The target is a DUF2007 domain-containing protein from Bacillota, possibly a single domain of it.

Target sequence: MRKLQTQDIFNTFRIIKKANLKEEIKPIIKMAGSGELNIEDVGIEGILGVIEIMTESKAEQAIYEVLSGPFEMDPAKIRHMDLIELAANLETLSKENDLKRFFTLLAGLLSKK

Starting nanobody (VHH), numbered sequentially along the chain: QVQLQESGGGLVQPGGSLRLSCAASGRTDDYNLASWFRQAPGKEREFVAVALKAKGATFYADSVQGRFTVSRDDAKNTVYLQMNSLKPEDTAVYYCAIDNFSGSGGSSRYWGQGTQVTVSS

A model of the two together, with the target as the first chain:
């Protein structure tokens, strides 16, 4: 696992566009950037639940692709990770990075054409 | 073990309003998501709105944004959907759902039986 880098912002943006999920994801990303949607208050499972509900379960592959960078893993390996292990890895990523800033920058990209 | 009872559906003219309620009974203390879905005849069920327990955050489908408001009254274990500026396209059976996406017991979801909303002249 590595820290988030500038490439992860652009890769995430491209993955969201390719999956045609921009409109479903944008409100979630904006609230994550503002800190209103955060792990301490909602939990990893709550965040994943909102994404699953709003995208009607269409975001799964995109999530694996986004995480493949910082997790330094193939998306297929992430697909087979159980939920407890996934939540633990996401908590580690959250503690080691400024996720509010990451999502603020990502929200800026999603707000452009 | 959890039962959901929806109410407030009915027949309304275009431009009108309805308020749906979804009363939950049983072990509901730890659900973190409450949502509304709808299904029109011959179509797949689609997402309408979701309310998170934390901070009162709400999210909506594009088709209802600005017209519908989801809310929760946790003291009454009730979820509401205020529907304003109703259109014929909003005609559907509306379902409420509650979810517990905590890691301690896996995920669970409970559905209501649905309430019919008909928007017609």

All structures and binding effects described here are computed predictions rather than measurements.

## Trial 1: L52F

The CDR2 mutation L52F gives a large predicted loss in binding. In the starting design, which serves as the first template, the binder's Leu52 rests against target Val42 and Val50. Phenylalanine keeps the hydrophobic character and adds a bulkier, rigid ring, but the variant cannot be placed reliably on the target, so no new contacts explain the loss. Leu52 is retained.

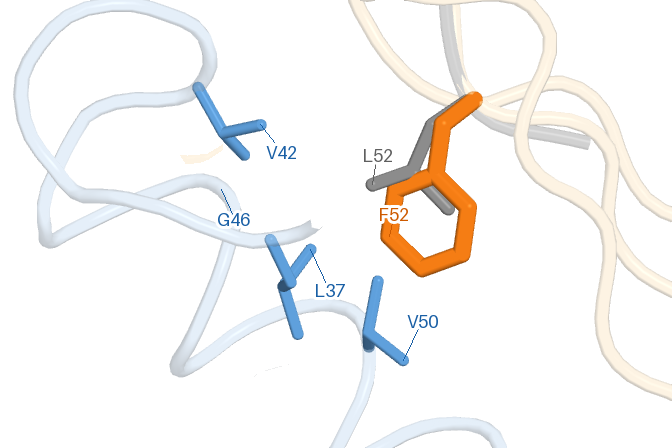
L52F, with the variant overlaid on the earlier design's pose near target Leu37, Val42, Gly46 and Val50; in the close-ups, the old side chain is gray, the new one orange and target residues blue. The close-ups each come from a single predicted structure, whose polar contacts are dashed; the text goes by what most predictions agree on, which may be fewer bonds.

## Trial 2: A57Y

With A57Y, also in CDR2, the nanobody is predicted to bind more tightly. Ala57 only grazes target Met31, whereas Tyr57 lies against target Leu37 and Val42 and hydrogen-bonds to the backbone of Asn38. Tyrosine seems well matched to this junction of loop and helix, offering a ring for the aliphatic side chains and a hydroxyl for polar groups. Elsewhere, binder Phe101 gains contact with target Leu48, and a like-charge approach between binder Asp62 and target Glu23 disappears. A57Y enters the template.

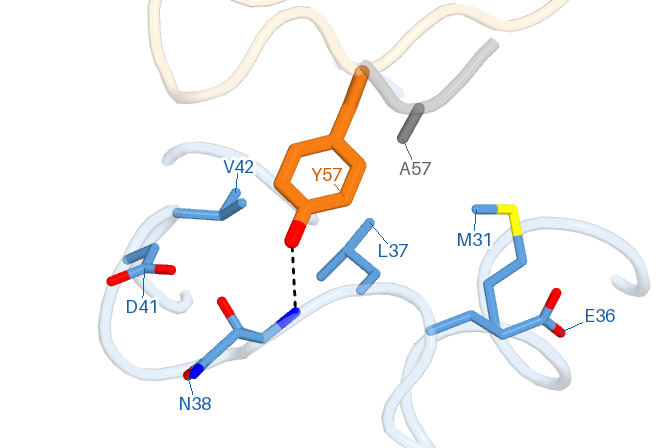
A57Y beside target Met31, Glu36, Leu37, Asn38, Asp41 and Val42.

## Trial 3: Y57E

Y57E is predicted to bind far more weakly. It removes the ring that covers target Leu37 and Val42, along with the hydroxyl available to the Asn38 backbone, and the resulting complex is too uncertain to interpret. A carboxylate is plausibly a poor replacement, both on a nonpolar surface and near the target's acidic Glu36 and Asp41. The template keeps Tyr57.

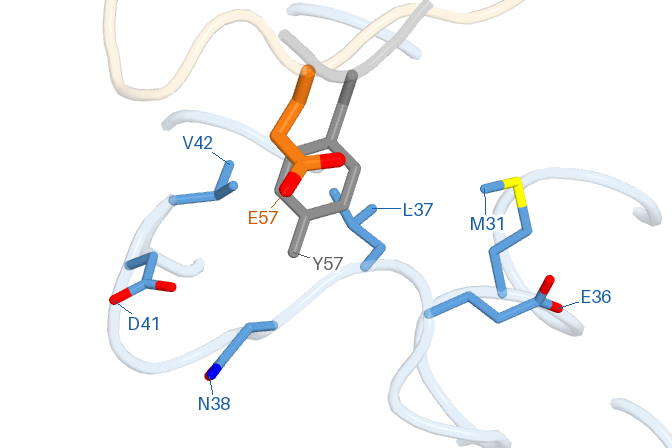
Y57E with target Met31, Glu36, Leu37, Asn38, Asp41 and Val42.

## Trial 4: S35Y and S104Y

Combining S35Y in CDR1 with S104Y in CDR3 produces a large predicted loss. The binder's Ser35 and Ser104 make only marginal contact with target Ile53 and Leu83, respectively, and the double mutant has no dependable binding geometry. One or both rings may lack room, but the effect cannot be assigned to either mutation. Both serines stay.

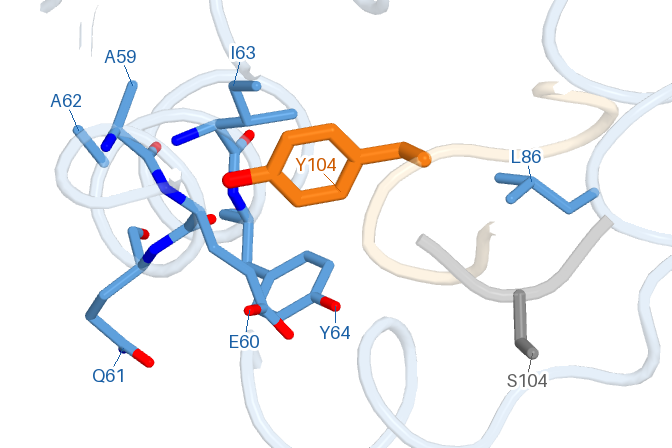
S104Y, with the variant overlaid on the earlier design's pose, near target Ala59 to Tyr64 and Leu86.

## Trial 5: F101H

The CDR3 mutation F101H leaves predicted binding essentially unchanged. Phe101 spreads across target Glu45, Leu48, Gly49 and Glu52, while the smaller, more polar histidine retains only Gly49. Binder Asp99 also loses its contact with target Ile53. That these interactions can go at little apparent cost suggests that the broad reach of Phe101 is dispensable. The mutation is not adopted.

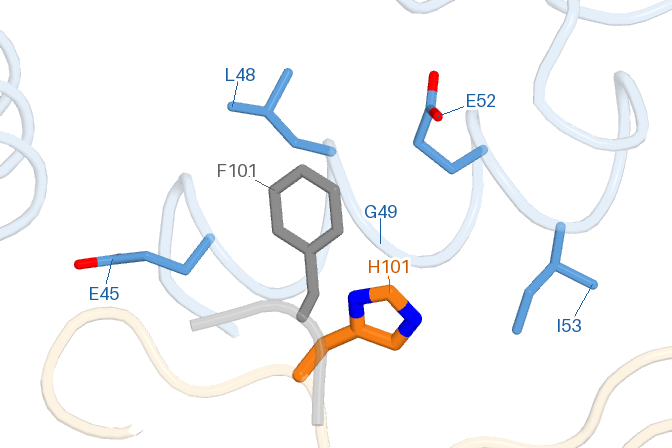
F101H against target Glu45, Leu48, Gly49, Glu52 and Ile53.

## Trial 6: D99I

A large predicted loss follows D99I in CDR3. The binder's Asp99 sits against target Ile53, so a hydrophobic replacement might seem a natural match, yet the variant adopts no credible pose. The contacts do not explain this. One possibility is that the base of CDR3 needs a polar or less constrained residue to hold its shape. Asp99 remains.

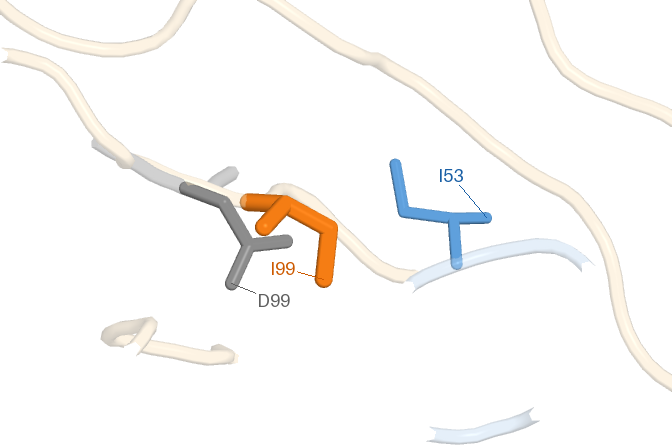
D99I next to target Ile53.

## Trial 7: L52F

Made on the template containing Tyr57, L52F gives a predicted gain. Phe52 preserves the leucine's contacts with target Val42 and Val50 and extends to Ile28, Leu37 and Gly46. Glycine has no side chain, which lets a flat ring approach the helix closely. Binder Leu33 and Val50 now both touch target Val50, and binder Ala54 reaches target Asp41, although binder Phe101 loses target Glu45, Leu48 and Glu52.

The only sequence difference from the variant in trial 1 is Tyr57. Since both aromatic residues contact target Leu37 and Val42, the tyrosine may secure an arrangement of CDR2 in which the phenylalanine fits. L52F joins A57Y in the template.

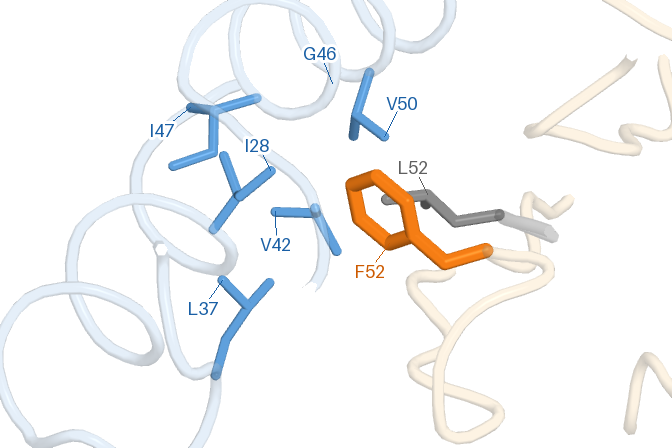
L52F among target Ile28, Leu37, Val42, Gly46, Ile47 and Val50.

## Trial 8: S35T

The conservative CDR1 mutation S35T is predicted to weaken binding sharply. Thr35 makes fuller contact with target Ile53 than serine does, and binder Tyr57 picks up target Glu36, but the contact between binder Val50 and target Val50 is lost. These modest shifts do not readily account for so large an effect. The added methyl group may crowd a closely fitted region, which would also be consistent with trial 4. The template keeps Ser35.

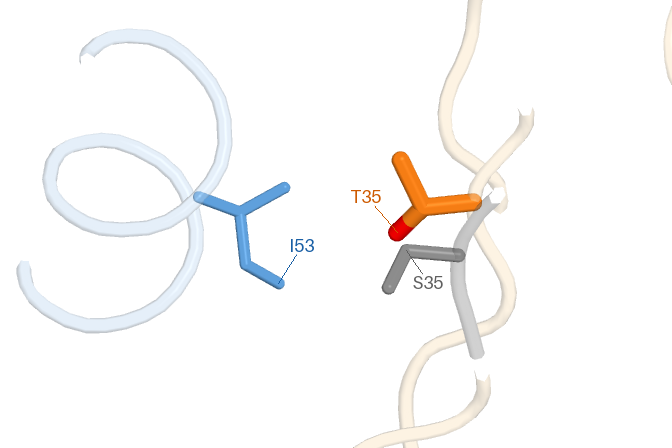
S35T beside target Ile53.

## Trial 9: F52W

F52W brings a large predicted loss. Trp52 touches the same target residues as Phe52 (Ile28, Leu37, Val42, Gly46 and Val50) and adds a hydrogen bond to the Gly46 backbone. Its neighbours, however, rearrange. Binder Tyr57 still meets target Asn38 but loses the backbone hydrogen bond, binder Val50 leaves target Ile53, and binder Ala54 leaves target Asp41, while binder Phe101 regains target Glu45. The indole is probably too large for the site, disturbing more than its new bond repays. Phe52 is kept.

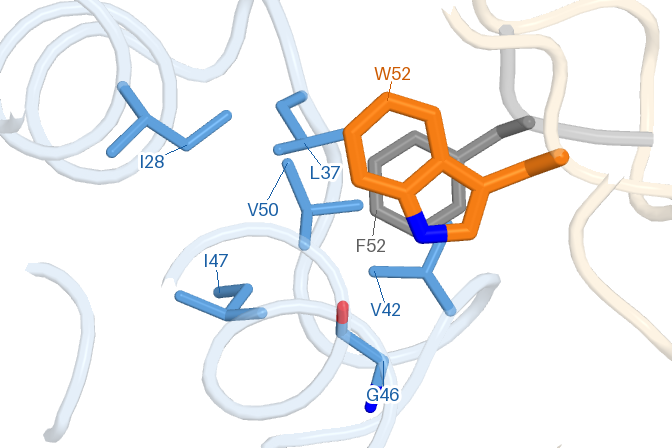
F52W among target Ile28, Leu37, Val42, Gly46, Ile47 and Val50.

## Trial 10: G103T

Predicted binding is about the same with G103T in CDR3. Gly103 lies just within reach of target Glu45 and Ala87, and threonine makes a firmer contact with Glu45, while binder Ala54 loses target Asp41. The loop appears to accept a small side chain here without benefiting from it. The template is unchanged.

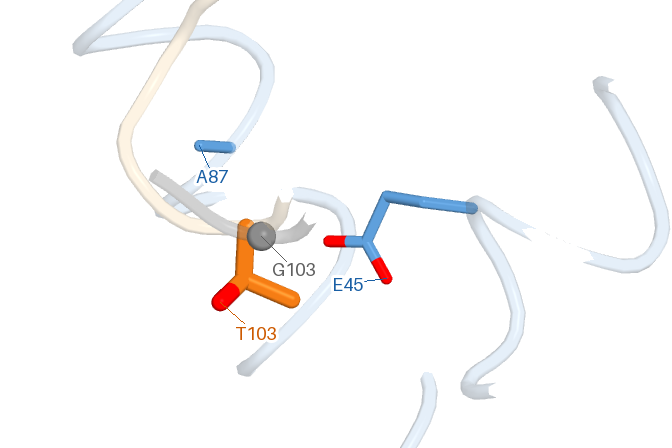
G103T near target Glu45 and Ala87.

## Trial 11: Y57F and G105S

The variant carrying Y57F in CDR2 and G105S in CDR3 is predicted to bind much more weakly. In the current template, Tyr57 contacts target Leu37, Asp41 and Val42 and hydrogen-bonds to both Asp41 and the Asn38 backbone. Gly105 only skims target Leu83 and Ala87. No reliable complex emerges for the variant. Removal of the tyrosine hydroxyl is a plausible cause, but replacing a glycine could also restrict CDR3, and the trial does not separate the two. Neither mutation is carried forward.

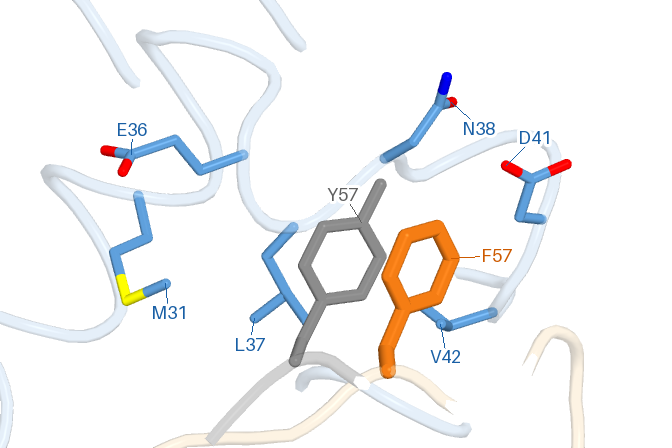
Y57F with target Met31, Glu36, Leu37, Asn38, Asp41 and Val42.

## Trial 12: L33N

In CDR1, L33N results in a large predicted loss. The binder's Leu33 covers target Gly49, Val50 and Ile53, a nonpolar stretch of helix, and the asparagine variant finds no well-defined position on the target. An amide of similar size would find few hydrogen-bonding partners on this surface, so the loss probably reflects a missing hydrophobic fit. Leu33 stays.

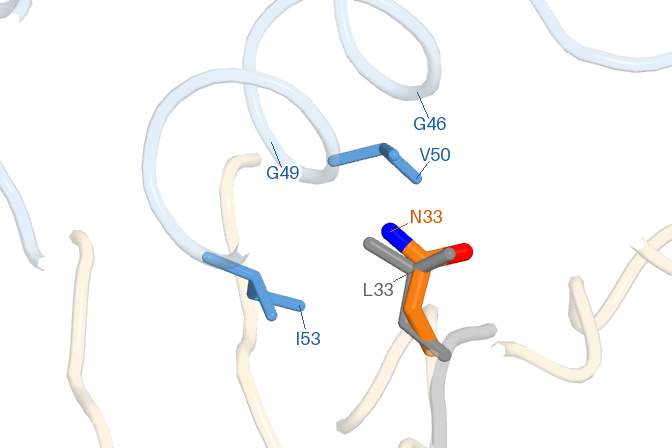
L33N facing target Gly46, Gly49, Val50 and Ile53.

## Trial 13: S102L and G106K

Together, the CDR3 mutations S102L and G106K are predicted to tighten binding. Ser102 only brushes target Glu45, whereas Leu102 sits against it and reaches Leu83 and Leu86 on another helix. Lys106, like the glycine before it, has only marginal contact with target Leu83. Binder Phe101 recovers target Leu48 and Glu52, and binder Ala54 loses target Asp41. The new packing between leucines offers a reasonable explanation, but neither mutation is tested alone, so the gain belongs to the pair. Both enter the template.

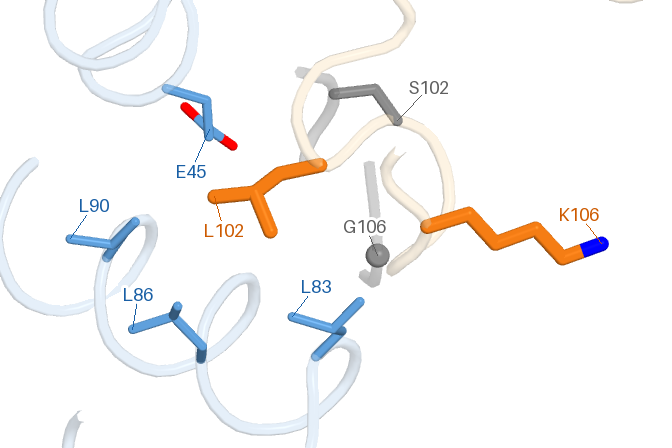
S102L and G106K, with the old binder overlaid on the new pose, near target Glu45, Leu83, Leu86 and Leu90.

## Trial 14: G103S

G103S makes no appreciable difference to predicted binding. In this template, neither glycine nor serine at binder position 103 holds a persistent contact with the target. As in trial 10, a small polar side chain appears to be tolerated but has little to contribute. Gly103 is retained.

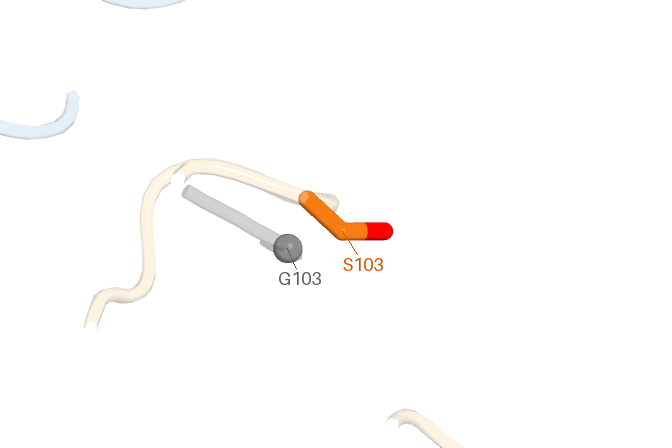
G103S, with no target residue close enough to be drawn.

## Trial 15: F59L

The nanobody is predicted to bind more weakly with F59L in CDR2. Phe59 spans target Pro27, Ile28, Met31, Leu37, Val50 and Met54. Leucine keeps Pro27, Ile28 and Met31 but no longer reaches the rest, and binder Phe101 loses target Glu52. Hydrophobicity alone seems insufficient here, probably because it takes the breadth of a ring to bridge the two target helices and the loop between them. The template keeps Phe59.

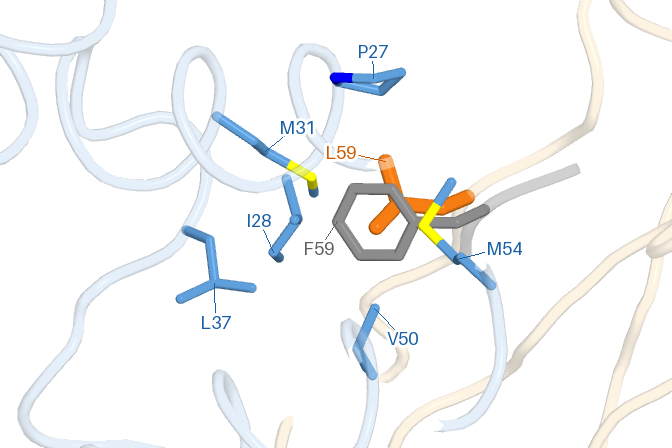
F59L against target Pro27, Ile28, Met31, Leu37, Val50 and Met54.

## Trial 16: D99Q and F101N

Pairing D99Q with F101N in CDR3 is roughly neutral for predicted binding. Gln99 settles against target Ile53, which Asp99 only grazes in this template. Asn101 contacts target Glu45 and Gly46 in place of the phenylalanine's Leu48, Gly49 and Glu52. Binder Leu102 trades target Glu45 and Leu83 for Leu48, binder Phe52 loses target Leu37, and binder Ala54 regains target Asp41. CDR3 appears able to rearrange around polar substitutions, although opposing effects of the mutations cannot be excluded. Neither is adopted.

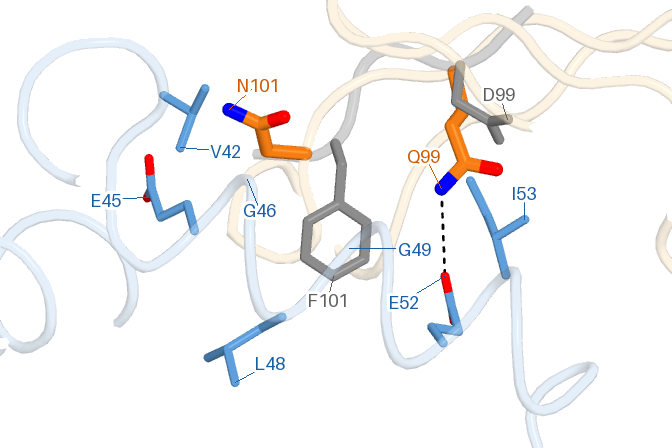
F101N and D99Q near target Val42, Glu45, Gly46, Leu48, Gly49, Glu52 and Ile53.

## Trial 17: L33I

L33I in CDR1 leads to a large predicted loss. Ile33 touches target Gly49, Val50 and Ile53 just as leucine does, but the surrounding interface shifts. Binder Phe47 loses its backbone hydrogen bond with target Glu56, binder Phe52 loses target Ile28, and binder Leu102 loses target Leu83. A new salt bridge from binder Lys55 to target Asp41 and a contact from binder Asp99 to target Ile53 apparently do not compensate. Branching closer to the backbone may change how the nanobody sits on the helix. Taken with L33N, this suggests that both shape and hydrophobicity matter, and Leu33 is kept.

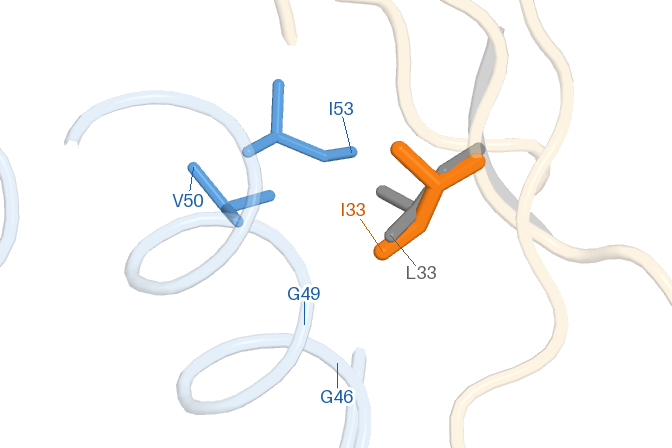
L33I facing target Gly46, Gly49, Val50 and Ile53.

## Final design and target preferences

The best design overall is the template from trial 13, carrying L52F, A57Y, S102L and G106K. It is predicted to bind far more tightly than the starting nanobody, with a confidently modelled interface.

Final sequence: QVQLQESGGGLVQPGGSLRLSCAASGRTDDYNLASWFRQAPGKEREFVAVAFKAKGYTFYADSVQGRFTVSRDDAKNTVYLQMNSLKPEDTAVYYCAIDNFLGSGKSSRYWGQGTQVTVSS

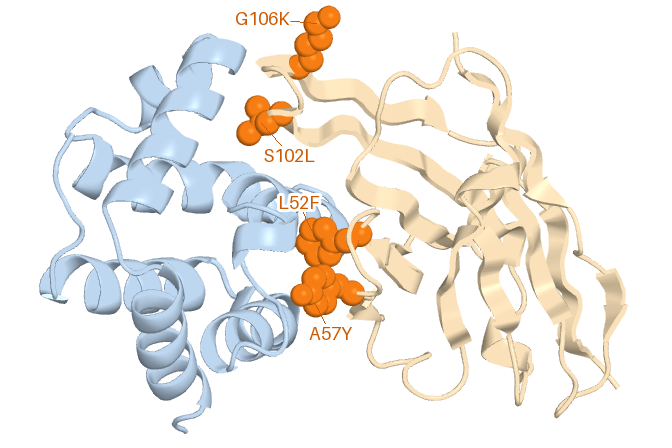
The whole final complex, with the target in pale blue, the binder in pale orange and side chains that differ from the start as orange spheres.

The predictions favor a closely fitted, largely aromatic CDR2 over the target's hydrophobic surface around Ile28, Leu37, Val42 and Val50. Binder position 57 does best with tyrosine, which combines packing with hydrogen bonds to target Asn38 and Asp41. Position 52 favors phenylalanine, but only with Tyr57 present among the backgrounds tried, and position 59 prefers phenylalanine to leucine. Binder position 33 favors leucine against target Gly49, Val50 and Ile53. Binder Val50 and the framework residues Phe37 and Phe47 complete the cover of target Ile53, although they are not varied here.

In CDR3, the favored combination is Leu102, reaching target Leu83 and Leu86, together with Lys106. Positions 101 and 103 appear permissive. The predictions argue against glutamate at binder position 57, tryptophan at 52, asparagine or isoleucine at 33, isoleucine at 99 and even slightly more bulk than serine at 35. An extra contact or hydrogen bond appears to be of little value on this target when it unsettles the neighbouring fit.